Q: A histidine follows the very first residue of the hydrogenase maturation factor HypA from Thermoproteota, at the edge of the site an 82-residue minibinder is modelled to cover.

Target: MHETSIALSILAAVEDVFRSTPGARRVEKIRIRVGMLSLVDPEALRFALSVVSRDTPAENAEVEIETVRPRFRCPHCGYEWEVGDEDVKRIADDPMLATLVHIHPDVVVKYLRCPRCGSTDVEIVEGKGVVLHSVVIETDEEKG

Starting binder: QTLDFKVDYKDEVVKKGDNEISIKDRAILTSENGNSVEIQGPTMTITIKKVSSSGRRKEIELEMTDEYPSDFTLEEVKEALQ

Predicted complex (target, then binder):
């Protein structure tokens, strides 16, 4: 399951930050933004993180996940728009397309047009990946 | 008409230096016909953007950048797997 692989990649980044933080005792919180175009199930990711973090400084860390709606921009006319669950579900209905979008979200723009000017030149502004936003680390007592 | 396939994900994590980690992601799709294609995902670089301290806590905000390889279409992948 790819959520486990994503969780391992996130954990590697979290552990690197932990090791580079003077006085770090444990990871208290991990904040993640999950773009809807990643087609990652946030709760599957949360569970995978709980499993892979066992016996690490991130064990029992609070995992905060924000789901990010896909947002697009037309470079021709400057219009920006968001899409919702129903548009994402259409992508997921084709297993091969869903797989390709999961790993390379920019594939999706080939099937989009600007709703204002009709241009086929569409950019993804946000919502395409799983992003490690921040980590809260508990540190040793500060001296003086 | 659907073409049955399986996916093998290959993630690689590389430390490039202090506070810099790179994640390279890719997938190998193999059809029921035995043909396969490799799809390159992004190379993601994670660096520290900001550190805020309050008492016995540090909040470390990260910046992620990604670089996607050459473009492709669903139709091209389906053809390669035929």
């Amino acid at each position: 399951m790819h959520e486990t692989s994503i969780a391992l990649s996130i954990l590697a980044a979290v552990e690197d930050v932990f090791r580079s933080t003077p006085g770090a005792r444990r990871v208290e919180k991990i904040r993640i933004r999950v773009g809807m175009l990643s087609l990652v199930d946030p709760e599957a990711l949360r569970f995978a993180l709980s499993v892979v973090s066992r016996d690490t400084p991130a064990e029992n860390a609070e995992v905060e996940i924000e789901t990010v709606r896909p947002r697009f921009r037309c470079p021709h006319c400057g219009y920006e728009w968001e899409v919702g669950d129903e548009d994402v579900k259409r992508i997921a209905d084709d297993p091969m397309l869903a797989t390709l979008v999961h790993i390379h979200p920019d594939v999706v723009v080939k099937y989009l047009r600007c709703p204002r000017c009709g241009s086929t030149d569409v950019e993804i502004v946000e919502g395409k990946g799983v992003v490690l936003h921040s980590v809260v680390i508990e540190t040793d007592e500060e001296k003086g | 008409q659907t073409l049955d396939f399986k996916v093998d994900y290959k993630d690689e994590v590389v430390k490039k230096g202090d506070n810099e980690i790179s994640i390279k992601d890719r997938a190998i799709l193999t059809s029921e016909n035995g043909n396969s294609v490799e799809i390159q995902g992004p190379t993601m670089t994670i660096t520290i953007k900001k550190v805020s301290s309050s008492g016995r806590r540090k909040e470390i905000e990260l910046e992620m950048t990604d670089e996607y390889p050459s473009d492709f279409t669903l139709e091209e992948v389906k053809e390669a797997l035929q």

How do the two meet?

A: The binder's fourth strand pairs with a target strand, while its sheet, a long loop and its helix rest against target helices. All structures and binding effects here are computed predictions, not measurements. Mutations are always in the binder, and the residues they touch are the target's. Each variant is built on the baseline, the best design so far.

Q: Take L29->I + R57->I + K58->Y + E59->P. L29 grazes M96, T99 and L100. On the fourth strand, R57 and E59 form salt bridges with E28 and R31, and K58 pairs its backbone with I137. Is binding increased, decreased or unchanged?

A: Greatly decreased, in the prediction. No reliable pose emerges, so new contacts are unknown. Removing both bridging charges and putting proline in a pairing strand are plausible causes.

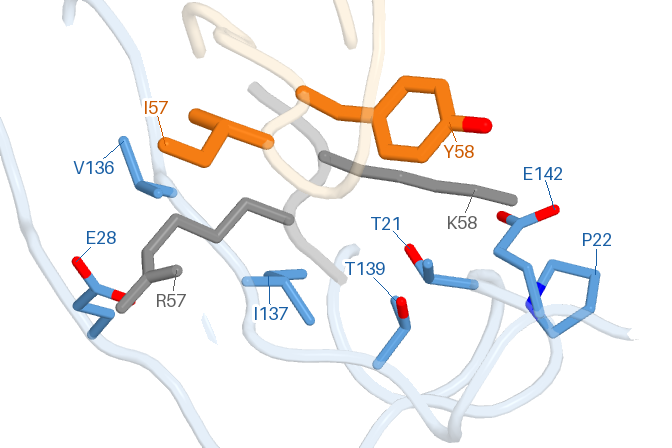
K58->Y + R57->I laid onto the baseline's pose near target E28, V136 and I137, with old side chains gray, new ones orange and target residues blue. These views use one predicted model apiece and draw its polar contacts as dashes; the text follows the consensus of the predictions, so the two can differ.

Q: In the sheet, Y9 lies against H2 and H102, D11 hydrogen-bonds to S5, I21 touches A12 and A13, and I39 touches L100 and I103. Is Y9->F + D11->F + I21->L + I39->L a good or bad idea?

A: Good: predicted affinity rises, and this becomes the baseline. F9 and L39 keep the same partners, L21 meets A13 and D16, and F11 covers L8 and S9. A ring probably suits that helix face better than a partly buried charge, though no mutation is isolated.

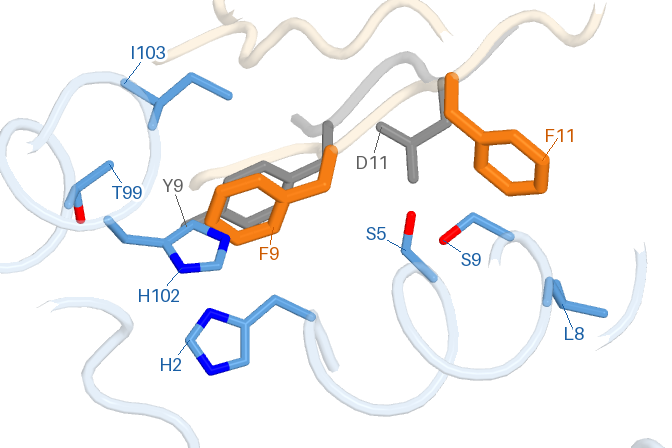
Y9->F + D11->F beside target H2, L8, S9 and H102.

Q: K15 forms a salt bridge with D16, I23 touches S9, loop residue S70 has a backbone hydrogen bond to H104, and helix residue V77 touches L100. Is the binder worse after K15->Y + I23->V + S70->E + V77->A?

A: Yes, it is predicted to bind far worse. Y15 and V23 make no lasting contact, E70 only brushes H104, and A77 only brushes M96. The smaller side chains may leave gaps.

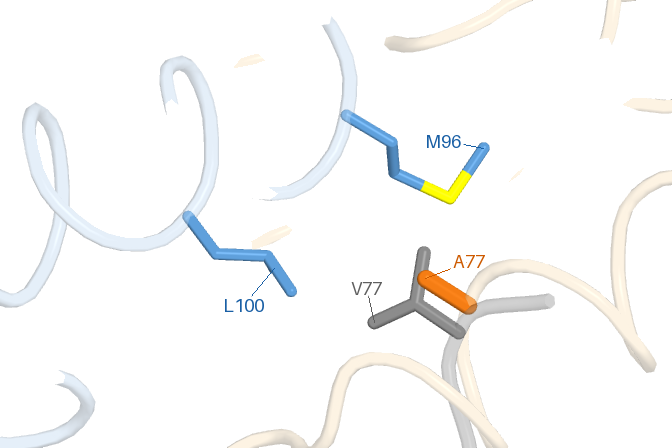
V77->A near target M96 and L100.

Q: E59 bridges to R31 and rests on V136, while L81, ending the helix, touches M96. How does E59->D + L81->Y compare?

A: It is expected to bind more weakly. Both positions keep their partners, so the contacts explain little, although the binder's R56 loses a salt bridge with E141.

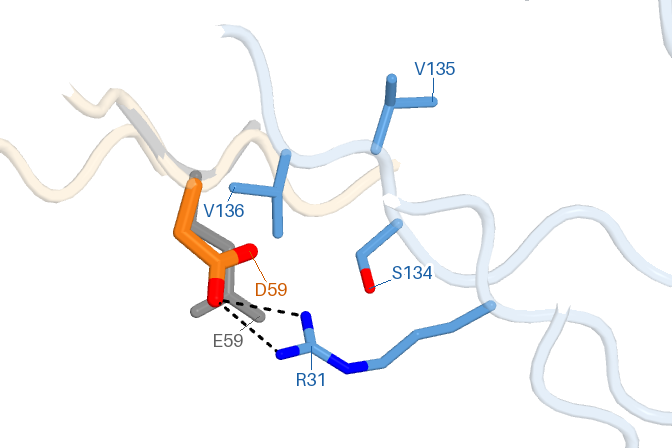
E59->D beside target R31 and V136.

Q: F5, on the first strand, covers P95 and M96. M64, on the fourth, covers V131 and L132. Does F5->I + M64->I give the target a stronger partner?

A: No, a weaker one by prediction. I5 keeps only M96, and I64 only V131. Perhaps isoleucine cannot replace the ring's broad surface at position 5, but the mutations are not separated.

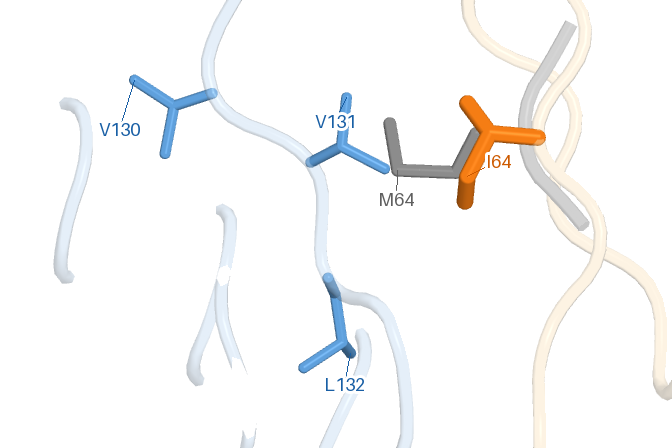
M64->I beside target V131 and L132.

Q: Consider K58->H + M64->L + L74->V + V77->I. K58 touches I137 and T139, and M64 touches V131 and L132. In the helix, L74 meets M96, L97 and L100, and V77 meets L100. Which way does binding move?

A: Down, as modelled. H58 adds a hydrogen bond to T139, L64 loses L132, V74 keeps its partners, and I77 adds M96. The binder's L81 comes off M96, so the helix may sit less well.

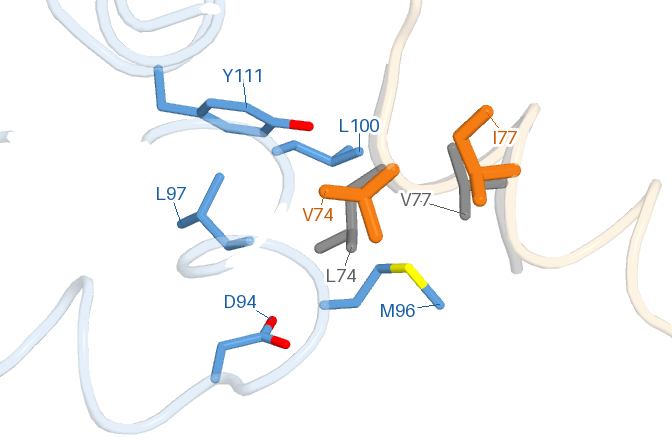
L74->V + V77->I against target M96, L97 and L100.

Q: L62 rests on V17 and L132 and pairs its backbone with H133. F72, in the long loop, touches L100, H104 and V107. Is L62->R + F72->L wise?

A: No, computed binding drops sharply. R62 keeps its contacts and hydrogen-bonds to the A13 backbone, but probably pays for placing a charge among nonpolar groups. L72 gains a backbone hydrogen bond to K110 yet loses L100 and V107.

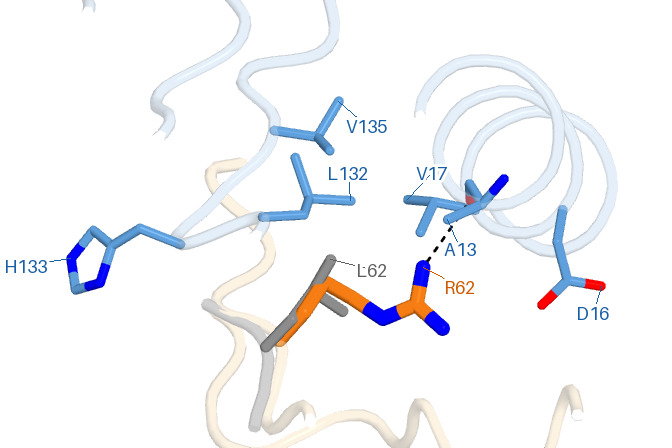
L62->R among target A13, V17 and L132.

Q: P42, on the third strand, grazes I103. E59 bridges to R31, I60 rests on V17 and I137, and loop residue D71 bridges to K110. Does P42->Y + E59->T + I60->L + D71->N make a worse binder?

A: Yes, a much worse one in the model. L60 keeps its partners and Y42 adds little, while T59 and N71 give up their salt bridges. Those acids likely help by matching the target's positive charges.

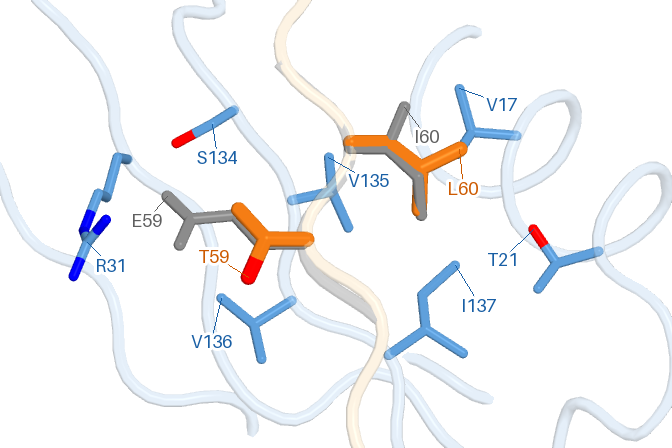
I60->L + E59->T near target V17, R31, V136 and I137.

Q: I60 also pairs its backbone with V135, and L81 touches M96. Describe binding with I60->P + L81->I.

A: It is predicted to be far weaker. The side chains keep their partners, but the backbone bond to V135 disappears. Proline has no amide hydrogen to donate, which probably disrupts the strand pairing.

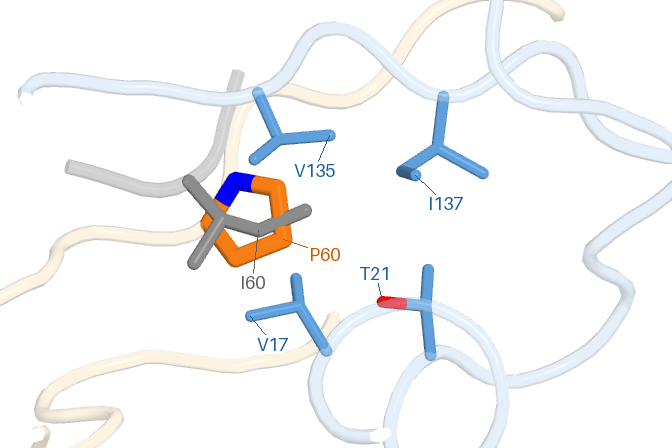
I60->P beside target V17, V135 and I137.

Q: Across the sheet, F9 covers H2 and H102, A27 touches I103, L29 touches T99, and G41 grazes I103. Does the target get a stronger partner from F9->N + A27->M + L29->N + G41->V?

A: No, the predicted partner is far weaker, with no dependable pose to read contacts from. Making two nonpolar contacts polar while crowding I103 could spoil this face.

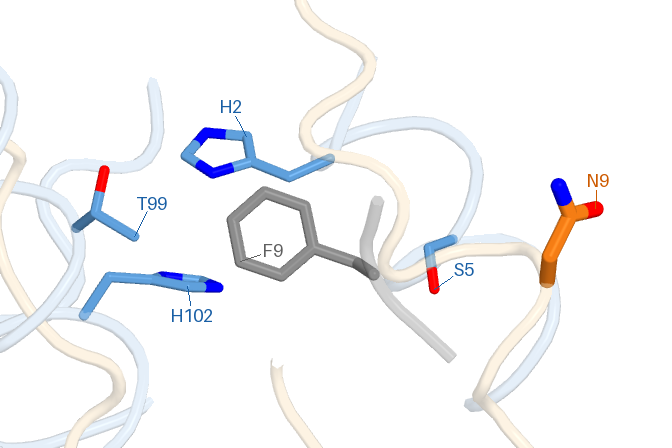
F9->N laid onto the baseline's pose near target H2 and H102.

Q: I46, on the third strand, hardly reaches A13, and E61 lies against H133. How would you classify I46->V + E61->D?

A: Predicted binding is about unchanged, so the baseline stays. V46 settles against A13, while D61 only skims H133 and S134. These small shifts may be unimportant or may cancel.

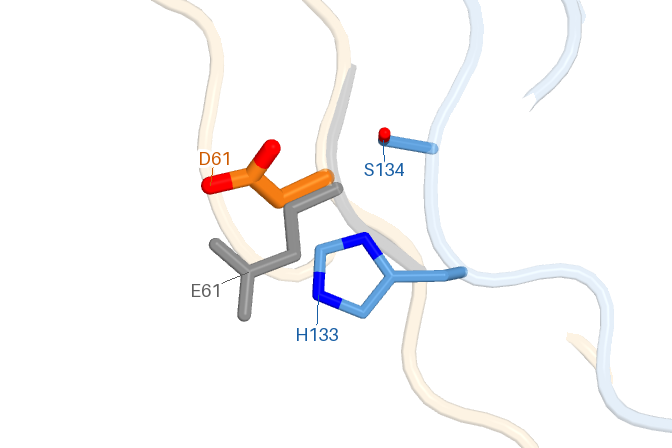
E61->D beside target H133 and S134.

Q: K50, on the third strand, has no lasting target contact, and M64 covers V131 and L132. Good idea or bad: K50->S + M64->T?

A: Good: modelled affinity rises, and both mutations join the baseline. S50 stays clear of the target, T64 only skims V131 and L132, and a backbone hydrogen bond to H104 passes from binder S70 to P69. The contacts do not explain the gain, but close packing at position 64 seems dispensable.

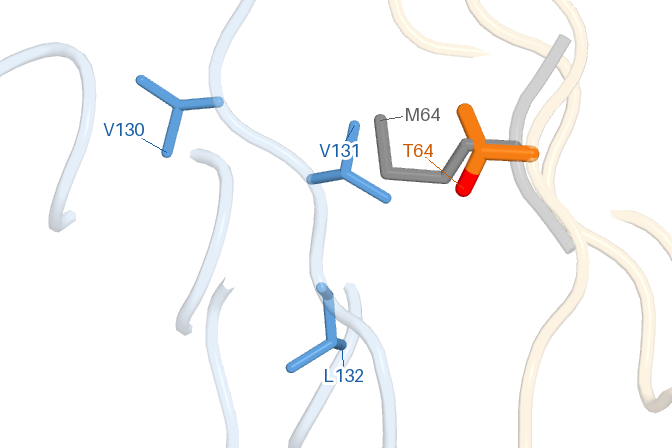
M64->T near target V131 and L132.

Q: L39 rests on L100 and I103, and L62 on V17 and L132. Is binding worse after L39->W + L62->H?

A: Yes, far worse by prediction. W39 adds H104, V107 and a hydrogen bond to the L100 backbone, and H62 adds V135. However, binder F11, A27 and F72 lose contacts. Tryptophan may crowd its neighbours, and histidine may be too polar here.

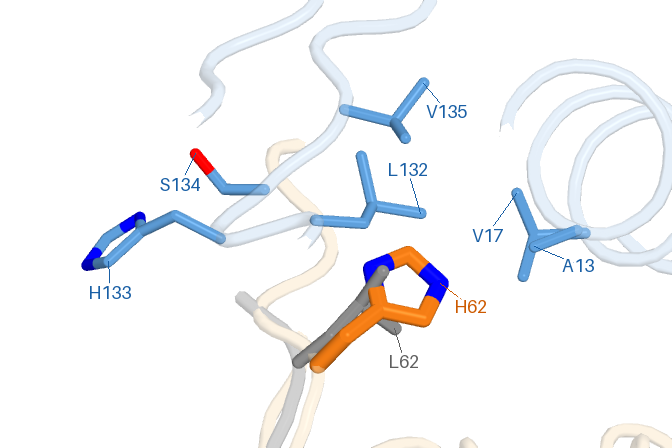
L62->H among target V17, L132 and V135.

Q: The binder's K16, on the first strand, makes no lasting contact, and R26, on the second, grazes I103. How does K16->R + R26->M bind?

A: About as the baseline does, in the model, so it is not kept. M26 still grazes I103. R16 bridges to target D16, but binder K15 loses that bridge and R16 approaches the like-charged R19. It looks like an even trade.

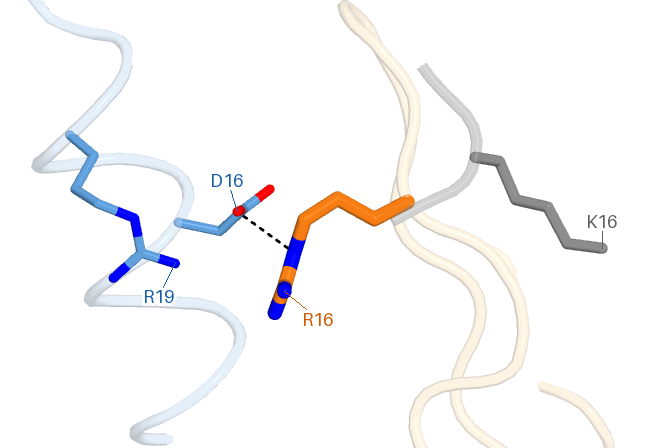
K16->R near target D16 and R19.

Q: F9 covers H2 and H102, F11 covers L8 and S9, I23 touches S9, and L39 touches L100 and I103. Does F9->Y + F11->D + I23->V + L39->I make a stronger partner?

A: No, a weaker one is expected. Three positions revert to their starting residues. Y9 and I39 keep their partners, D11 trades packing for a hydrogen bond to S5, and V23 hardly reaches S9. This suggests the target's first helix prefers nonpolar cover.

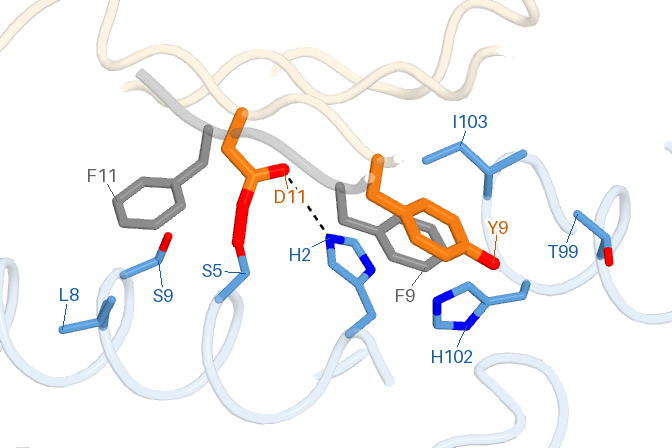
F9->Y + F11->D beside target H2, S5, L8 and S9.

Q: F11 covers L8 and S9, D25 grazes I103, and L81 touches M96. Loop residue R56 hydrogen-bonds to T139, touches D140 and bridges to E141. What is the effect of F11->E + D25->N + R56->K + L81->M?

A: Computed binding decreases. E11 turns to S5, N25 and M81 make only glancing contacts, and K56 keeps its T139 bonds but loses the salt bridge. Again, an acid at position 11 may be a poor substitute for the ring.

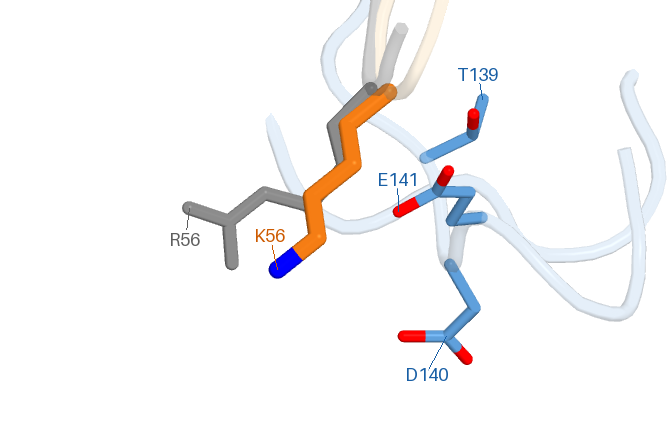
R56->K beside target T139, D140 and E141.

Q: A27 touches I103, and V77 touches L100. Is A27->V + V77->I a good move?

A: No, predicted binding drops. Both keep their partners, but binder L29 comes off T99, and L39 off L100 and I103. The added bulk probably props the surfaces apart.

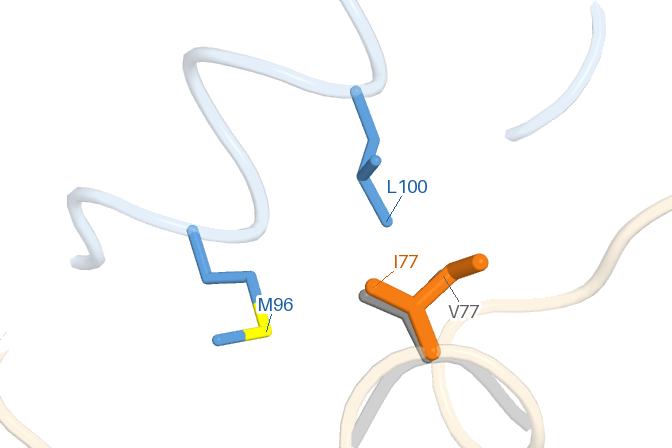
V77->I near target M96 and L100.

Q: F9 covers H2 and H102, R26 grazes I103, E59 bridges to R31, and F72 touches L100, H104 and V107. Is the binder worse with F9->N + R26->Q + E59->Q + F72->R?

A: Yes, much worse as modelled. N9 and R72 barely reach the target, Q26 still grazes I103, and Q59 loses the salt bridge. Losing two rings and a charge pair likely adds up.

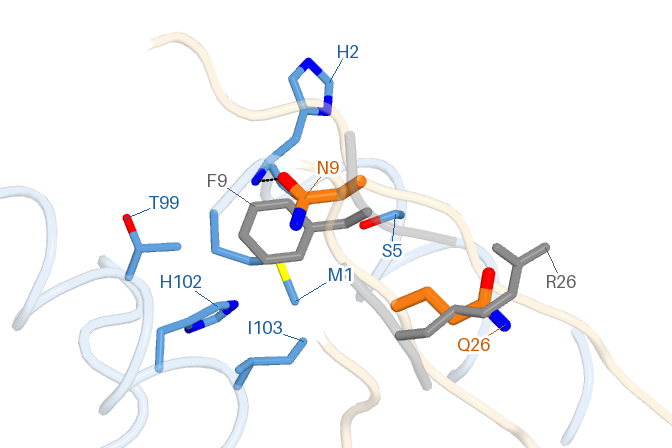
F9->N + R26->Q near target H2, H102 and I103.

Q: Which design comes out best overall?

A: The one carrying Y9->F + D11->F + I21->L + I39->L + K50->S + M64->T. It is predicted to bind better than the start, with a confidently modelled interface.

Final binder: QTLDFKVDFKFEVVKKGDNELSIKDRAILTSENGNSVELQGPTMTITIKSVSSSGRRKEIELETTDEYPSDFTLEEVKEALQ

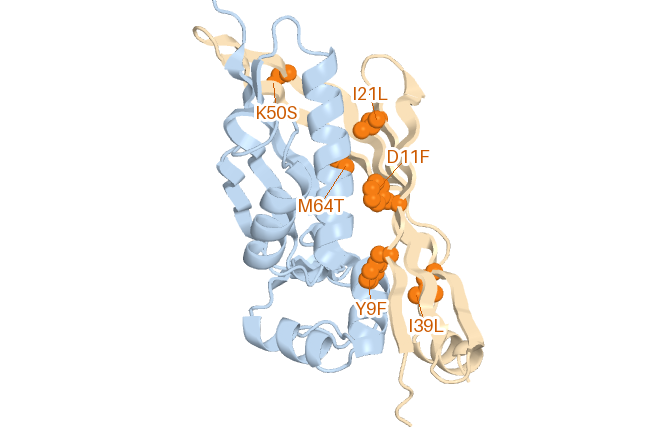
The whole final complex, with the target pale blue, the binder pale orange and side chains that differ from the start as orange spheres.

Q: What does this target want from a binder?

A: The predictions favor an unbroken fourth strand, with binder positions 58, 60 and 62 pairing to target I137, V135 and H133, and aliphatic side chains at 60 and 62 against V17. Complementary charges surround it: binder R56, R57 and E59 meet E141, E28 and R31. Elsewhere, binder D71 meets K110.

Over the target's helices, they favor phenylalanine at binder positions 5, 9, 11 and 72, leucine at 21, 39, 74 and 81, isoleucine at 23, and a snug fit from A27 and V77. Position 64 can be small and polar.

They argue against proline in the pairing strand, polar replacements for the rings or L62, neutralizing the bridging acids, and extra bulk near target L100 and I103. Every variant changes several residues, so these single-position preferences remain inferences.